# Editing a minibinder against 7,8-dihydroneopterin aldolase

The target was 7,8-dihydroneopterin aldolase from a Flavobacteriales bacterium.

Target sequence: MAKILIENIQFFVKIGHLEVEHRVGNRIRLDVSFETDTRHAEETDELSDTVDYKAVFDVLKAQSEKPSKLIEHMARRMFDALVNGFPNASQWELKLAKLNPPVNGRVDQVSIVLKSGG

Starting binder: DEEDLDMQLEIEEDGGRRILTLRVRDKDGNRLRVRIYLDNGKLNKRQIDRAIEKAKKKYKHPSEKVFEEVREILEEFREYYQ

All structures and binding effects here were estimated by modeling, and none was tested experimentally.

## Step 1: F to Y at position 77

Given F to Y at position 77, the binder was predicted to bind far better, and the edit was kept. Both rings packed from the second helix against target V20, V24 and P102, so those contacts did not explain the gain. Nearby, binder E76 gained a salt bridge to target R23 and Q82 a backbone hydrogen bond to target N104, while Y81 left target P102.

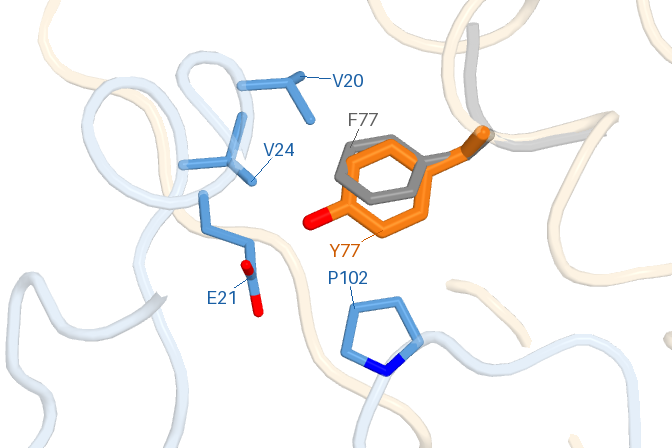
F to Y at position 77 beside target V20, V24 and P102, with the old side chain gray, the new one orange and target residues blue. In every panel, a dashed line is a polar contact in that particular model; the text counts only contacts that most of the models share.

## Step 2: E to Y at position 13, R to L at position 18

According to the model, E to Y at position 13 with R to L at position 18 likely weakened binding. On the first strand, tyrosine rested against target R106, which glutamate had only grazed. On the second, binder R18 had packed against R106 despite their like charges, whereas leucine found no lasting partner. Removing that apparent repulsion brought no net benefit in this pair.

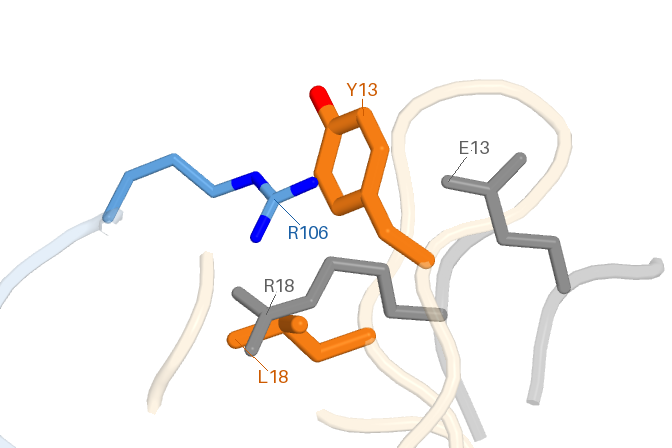
E to Y at position 13 and R to L at position 18 near target R106, with the old binder overlaid on the new pose.

## Step 3: Y to L at position 80

The predicted interface with Y to L at position 80 was far worse than that of the parent sequence. Late in the second helix, tyrosine had covered target L18, P102 and V103; leucine reached only the first two. A broad aromatic ring probably suited this nonpolar patch better than a smaller, branched side chain.

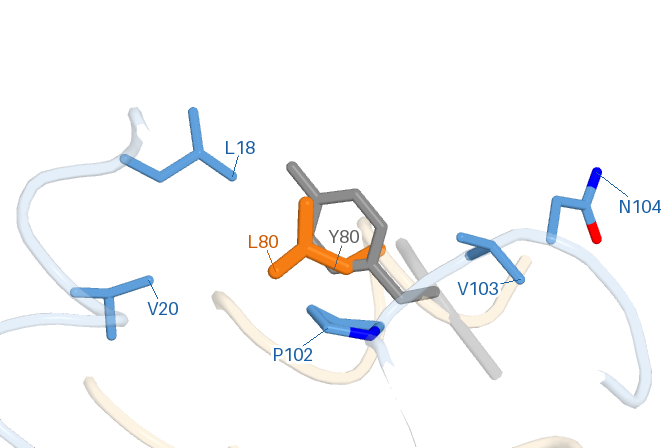
Y to L at position 80 near target L18, P102 and V103.

## Step 4: Y to H at position 77

The variant with Y to H at position 77 showed a large loss in predicted affinity. Histidine kept target V20 but lost V24 and P102, suggesting that its smaller, more polar ring fitted poorly. The binder's first strand also shifted its backbone pairing from target V24 to G25.

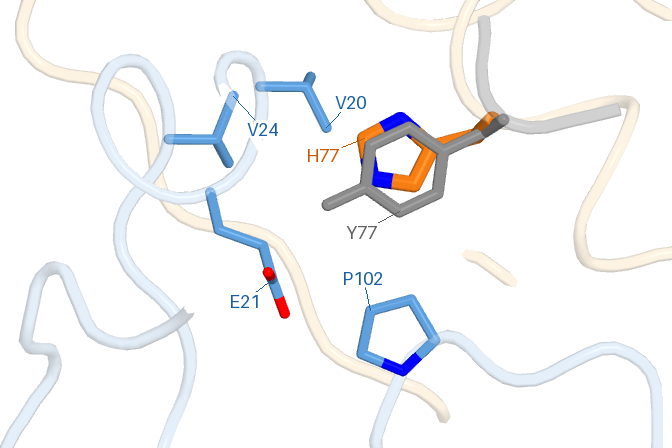
Y to H at position 77 near target V20, V24 and P102.

## Step 5: Y to K at position 77

Y to K at position 77 was a major predicted setback. The model could not place the variant reliably, so there were no new contacts to interpret. A flexible, charged chain was plausibly a poor substitute for a ring among the target's valines and proline.

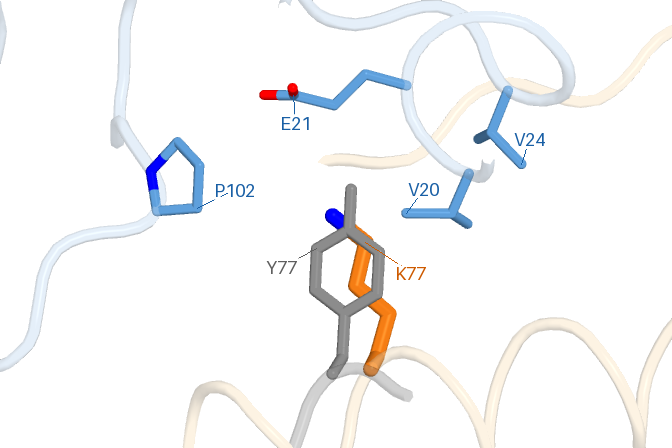
Y to K at position 77 near target V20, V24 and P102.

## Step 6: L to F at position 9, Q to E at position 82

Following L to F at position 9 and Q to E at position 82, the modeled complex was about equally stable, and the parent sequence stayed. Phenylalanine packed against target N26 and N100 instead of V24, and its backbone bond moved from V24 to G25. The binder's last residue exchanged a backbone bond to target N104 for contact with G105. Gains and losses may have cancelled.

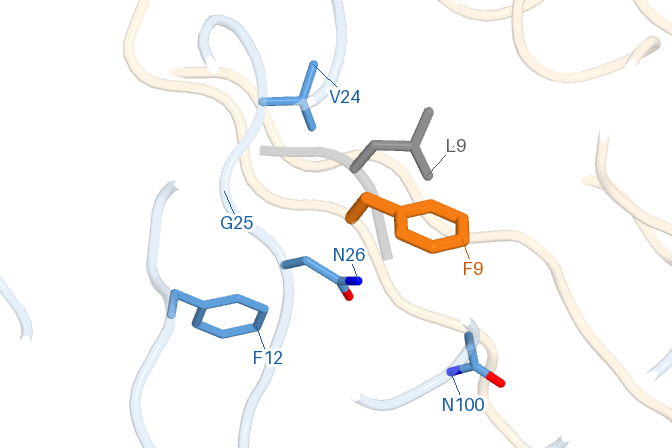
L to F at position 9 near target V24, G25, N26 and N100.

## Step 7: E to D at position 10, G to D at position 41, Y to L at position 80

With E to D at position 10, G to D at position 41 and Y to L at position 80, the binder was expected to bind worse. Binder D10 preserved the salt bridge to target R27, and loop residue D41 added one to target R106. L80 again missed target V103 and, given step 3, was the likeliest liability.

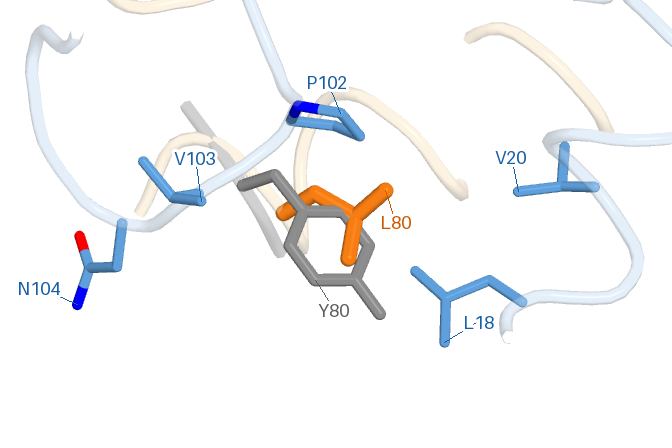
Y to L at position 80 near target L18, P102 and V103.

## Step 8: L to E at position 9, E to S at position 72

The model indicated that L to E at position 9 with E to S at position 72 greatly diminished binding. No dependable pose emerged. In the parent sequence, L9 had lain against target V24 and E72 had formed a salt bridge with target R23. Either charging a nonpolar contact or removing that bridge could have been responsible.

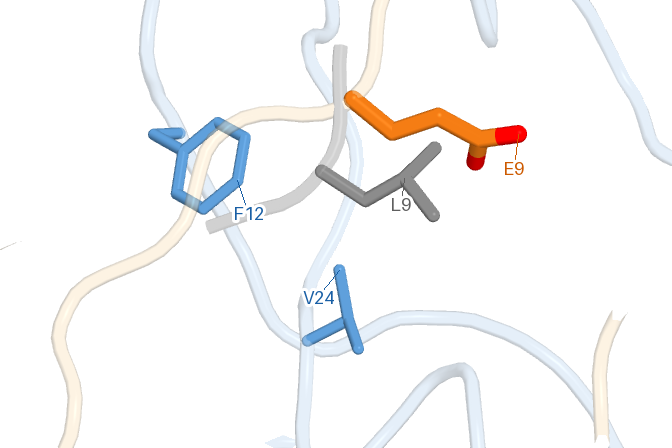
L to E at position 9 near target F12 and V24.

## Step 9: Y to I at position 77

Y to I at position 77 gave a worse predicted interface than the parent sequence. Isoleucine only brushed target V24, losing V20 and P102, and binder E76 lost its bridge to target R23. Hydrophobicity alone apparently could not replace the ring's reach.

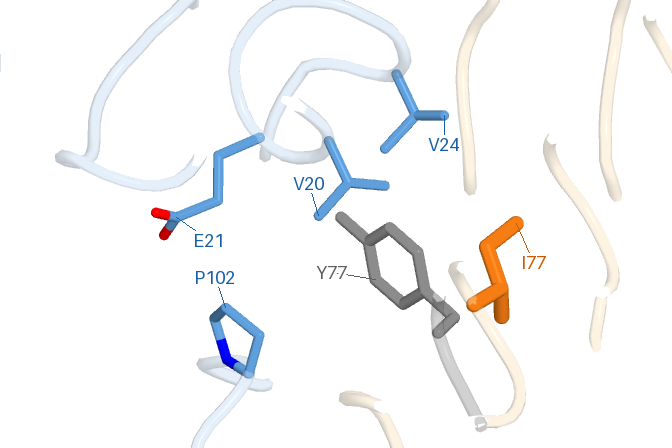
Y to I at position 77 near target V20, V24 and P102.

## Step 10: Q to I at position 8, L to K at position 9

Q to I at position 8 with L to K at position 9 produced a gain in predicted affinity and became the parent sequence. Isoleucine kept the contact with target F12 and added G25. Lysine gave up target V24, paired its backbone with G25, and hydrogen-bonded to N26 and the backbone of N100. Binder Y77 lost target V24 and P102.

The G25 pairing had also appeared in steps 4 and 6, so the new packing and lysine's polar bonds were likelier explanations, though their shares could not be separated.

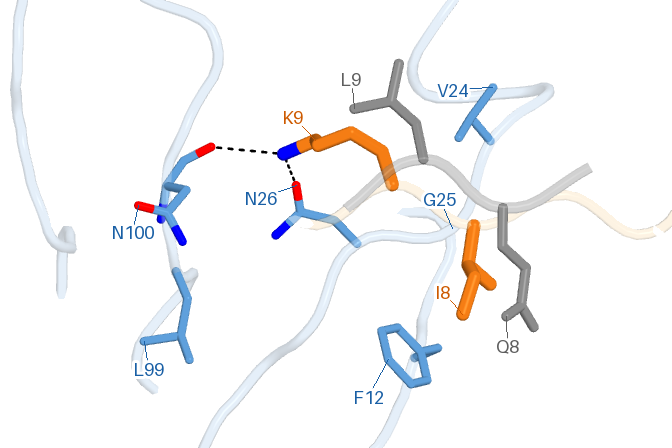
Q to I at position 8 and L to K at position 9 near target F12, G25, N26 and N100.

## Step 11: K to F at position 9, E to D at position 10, Y to L at position 80

K to F at position 9, E to D at position 10 and Y to L at position 80 together were a large computed setback. Phenylalanine retained the backbone pairing with target G25 but lacked lysine's bonds to N26 and N100. Binder D10 and L80 kept their predecessors' partners. The lost bonds and the missing ring at position 80 probably both contributed.

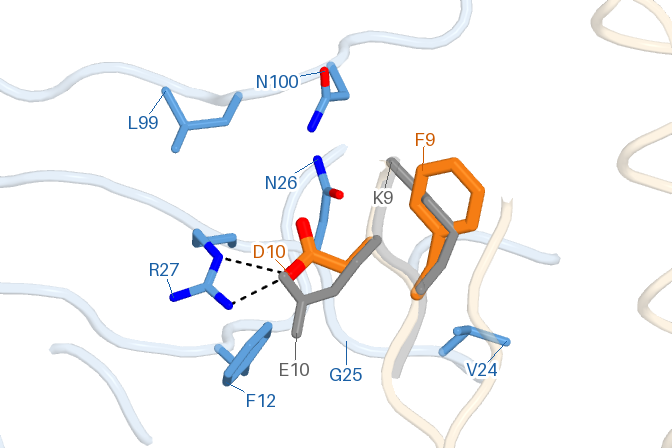
K to F at position 9 and E to D at position 10 near target G25, N26, R27 and N100.

## Step 12: T to V at position 21

After T to V at position 21, the complex was predicted to be about as stable as before, and the parent sequence was retained. Neither side chain at this second-strand position made sustained contact with the target.

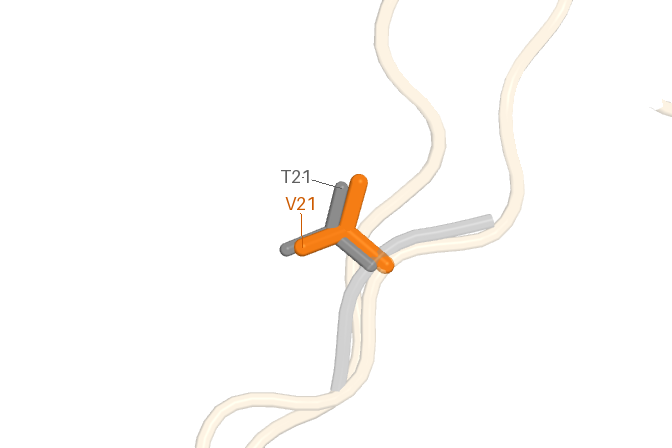
T to V at position 21, with no target residue close enough to draw.

## Step 13: E to D at position 10, T to V at position 21, E to L at position 79

Given E to D at position 10, T to V at position 21 and E to L at position 79, the binder was predicted to bind better, and all three were carried forward. Like E10, binder D10 packed against target F12 and bridged to R27. V21 remained out of contact, and helix position 79 still only skimmed target N104. The contacts left the gain unexplained; the neutral step 12 pointed toward the other two edits or the combination.

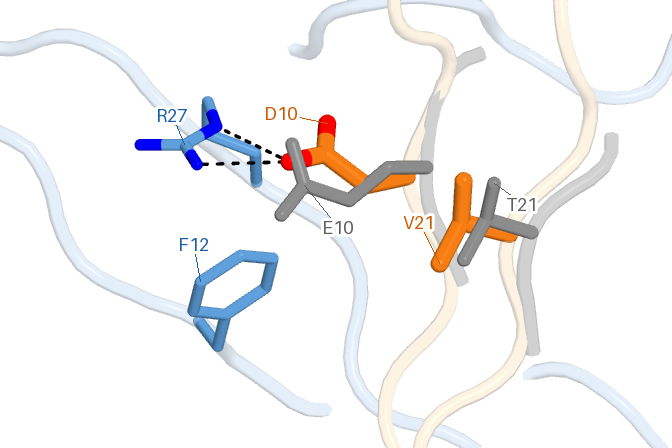
E to D at position 10 and T to V at position 21, with target F12 and R27.

## Step 14: E to R at position 2, G to D at position 41, Y to L at position 80

In the model, E to R at position 2, G to D at position 41 and Y to L at position 80 likely reduced binding. Binder E2 had bridged to target R23; arginine bridged to target E19 instead but sat against the like-charged R23. Binder D41 paired with target R106, and L80 still touched target L18 and P102. The new bridges apparently could not offset the charge repulsion, the lost ring, or both.

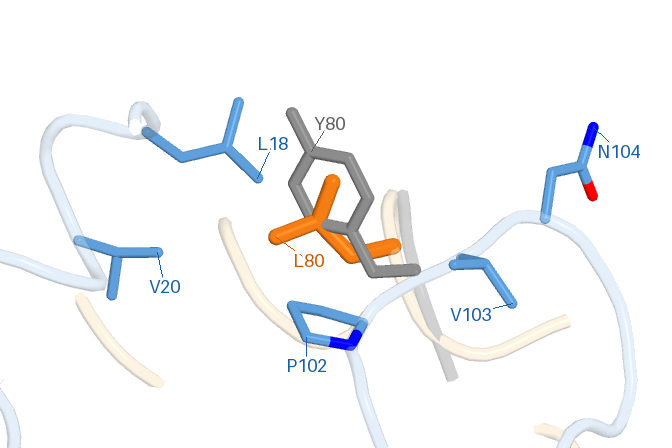
Y to L at position 80 near target L18 and P102.

## Step 15: K to H at position 9

The computed interface for K to H at position 9 was worse than that of the parent sequence. Histidine kept the bonds to target G25 and N26, but both it and binder Y81 no longer bonded to the backbone of target N100. Binder Y77 regained target V24 and P102 without rescuing the result. This single edit suggested that lysine's reach mattered.

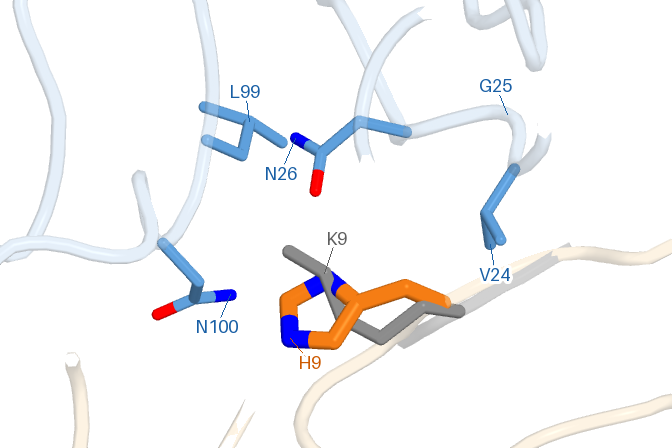
K to H at position 9 near target G25, N26 and N100.

## Step 16: D to K at position 28, R to K at position 71, Y to L at position 80

The variant with D to K at position 28, R to K at position 71 and Y to L at position 80 lost predicted affinity. Loop position 28 and helix position 71 had no stable target partners before or after. Binder L80 kept target L18 and P102, but neighboring Y81 lost target P101, again casting suspicion on the leucine.

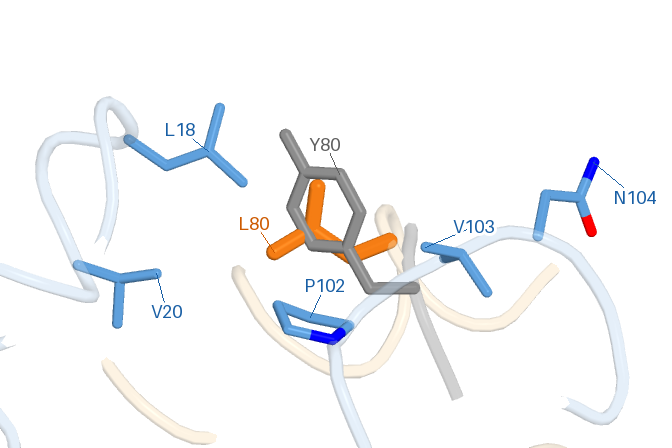
Y to L at position 80 near target L18 and P102.

## Step 17: G to D at position 41, Y to L at position 80

G to D at position 41 with Y to L at position 80 was a predicted setback. Aspartate made only glancing contact with target R106. Leucine held target L18 but lost P102, and binder Y81 lost target P101, consistent with poorer coverage of that loop.

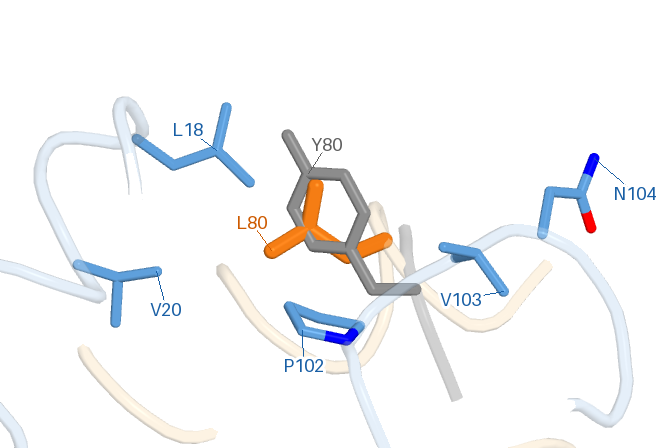
Y to L at position 80 near target L18 and P102.

## Step 18: D to K at position 28

Following D to K at position 28, the modeled complex was about equally stable, and the edit was not kept. Neither residue engaged the target steadily, which probably explained why reversing the charge mattered so little.

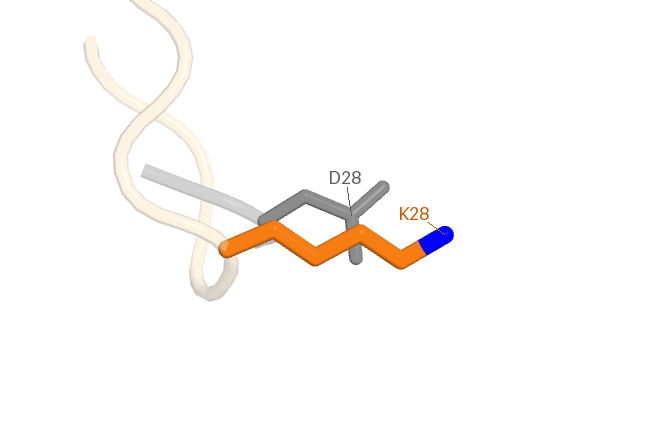
D to K at position 28, with no target residue near enough to draw.

## What this target wants from a binder

The best design came from step 13, with a confidently modeled interface and far better predicted binding than the start. Its edits had introduced I8, K9, D10, V21, Y77 and L79.

Final binder: DEEDLDMIKDIEEDGGRRILVLRVRDKDGNRLRVRIYLDNGKLNKRQIDRAIEKAKKKYKHPSEKVFEEVREILEEYRLYYQ

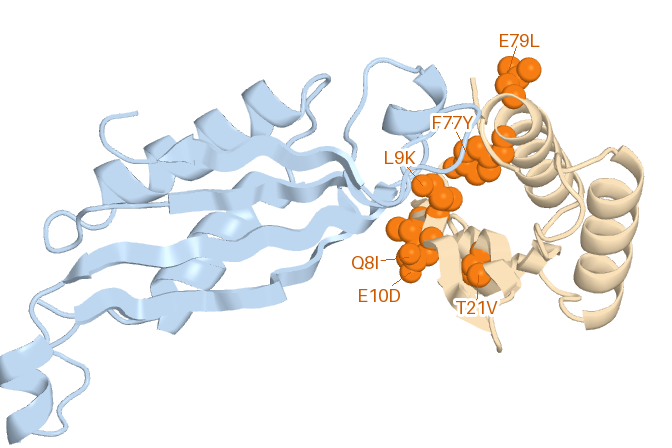
The final complex, with the target pale blue, the binder pale orange and side chains that differ from the start as orange spheres.

On the first strand, the predictions favored backbone pairing from binder positions 7 and 9 to target G25, with a long hydrogen-bond donor at 9 reaching target N26 and N100. Alongside sat a nonpolar residue at 8 against target F12 and an acid at 10 facing target R27.

On the second helix, they favored tyrosine at 77 against target V20 and at 80 against target L18 and P102. Binder I73 and Y81 extended that packing but were never varied.

The predictions argued against histidine, lysine or isoleucine at 77, histidine at 9, and leucine at 80, which lost in every variant that carried it. An acid at 41 never compensated for that leucine, and lone edits at the noncontacting positions 21 and 28 made little difference.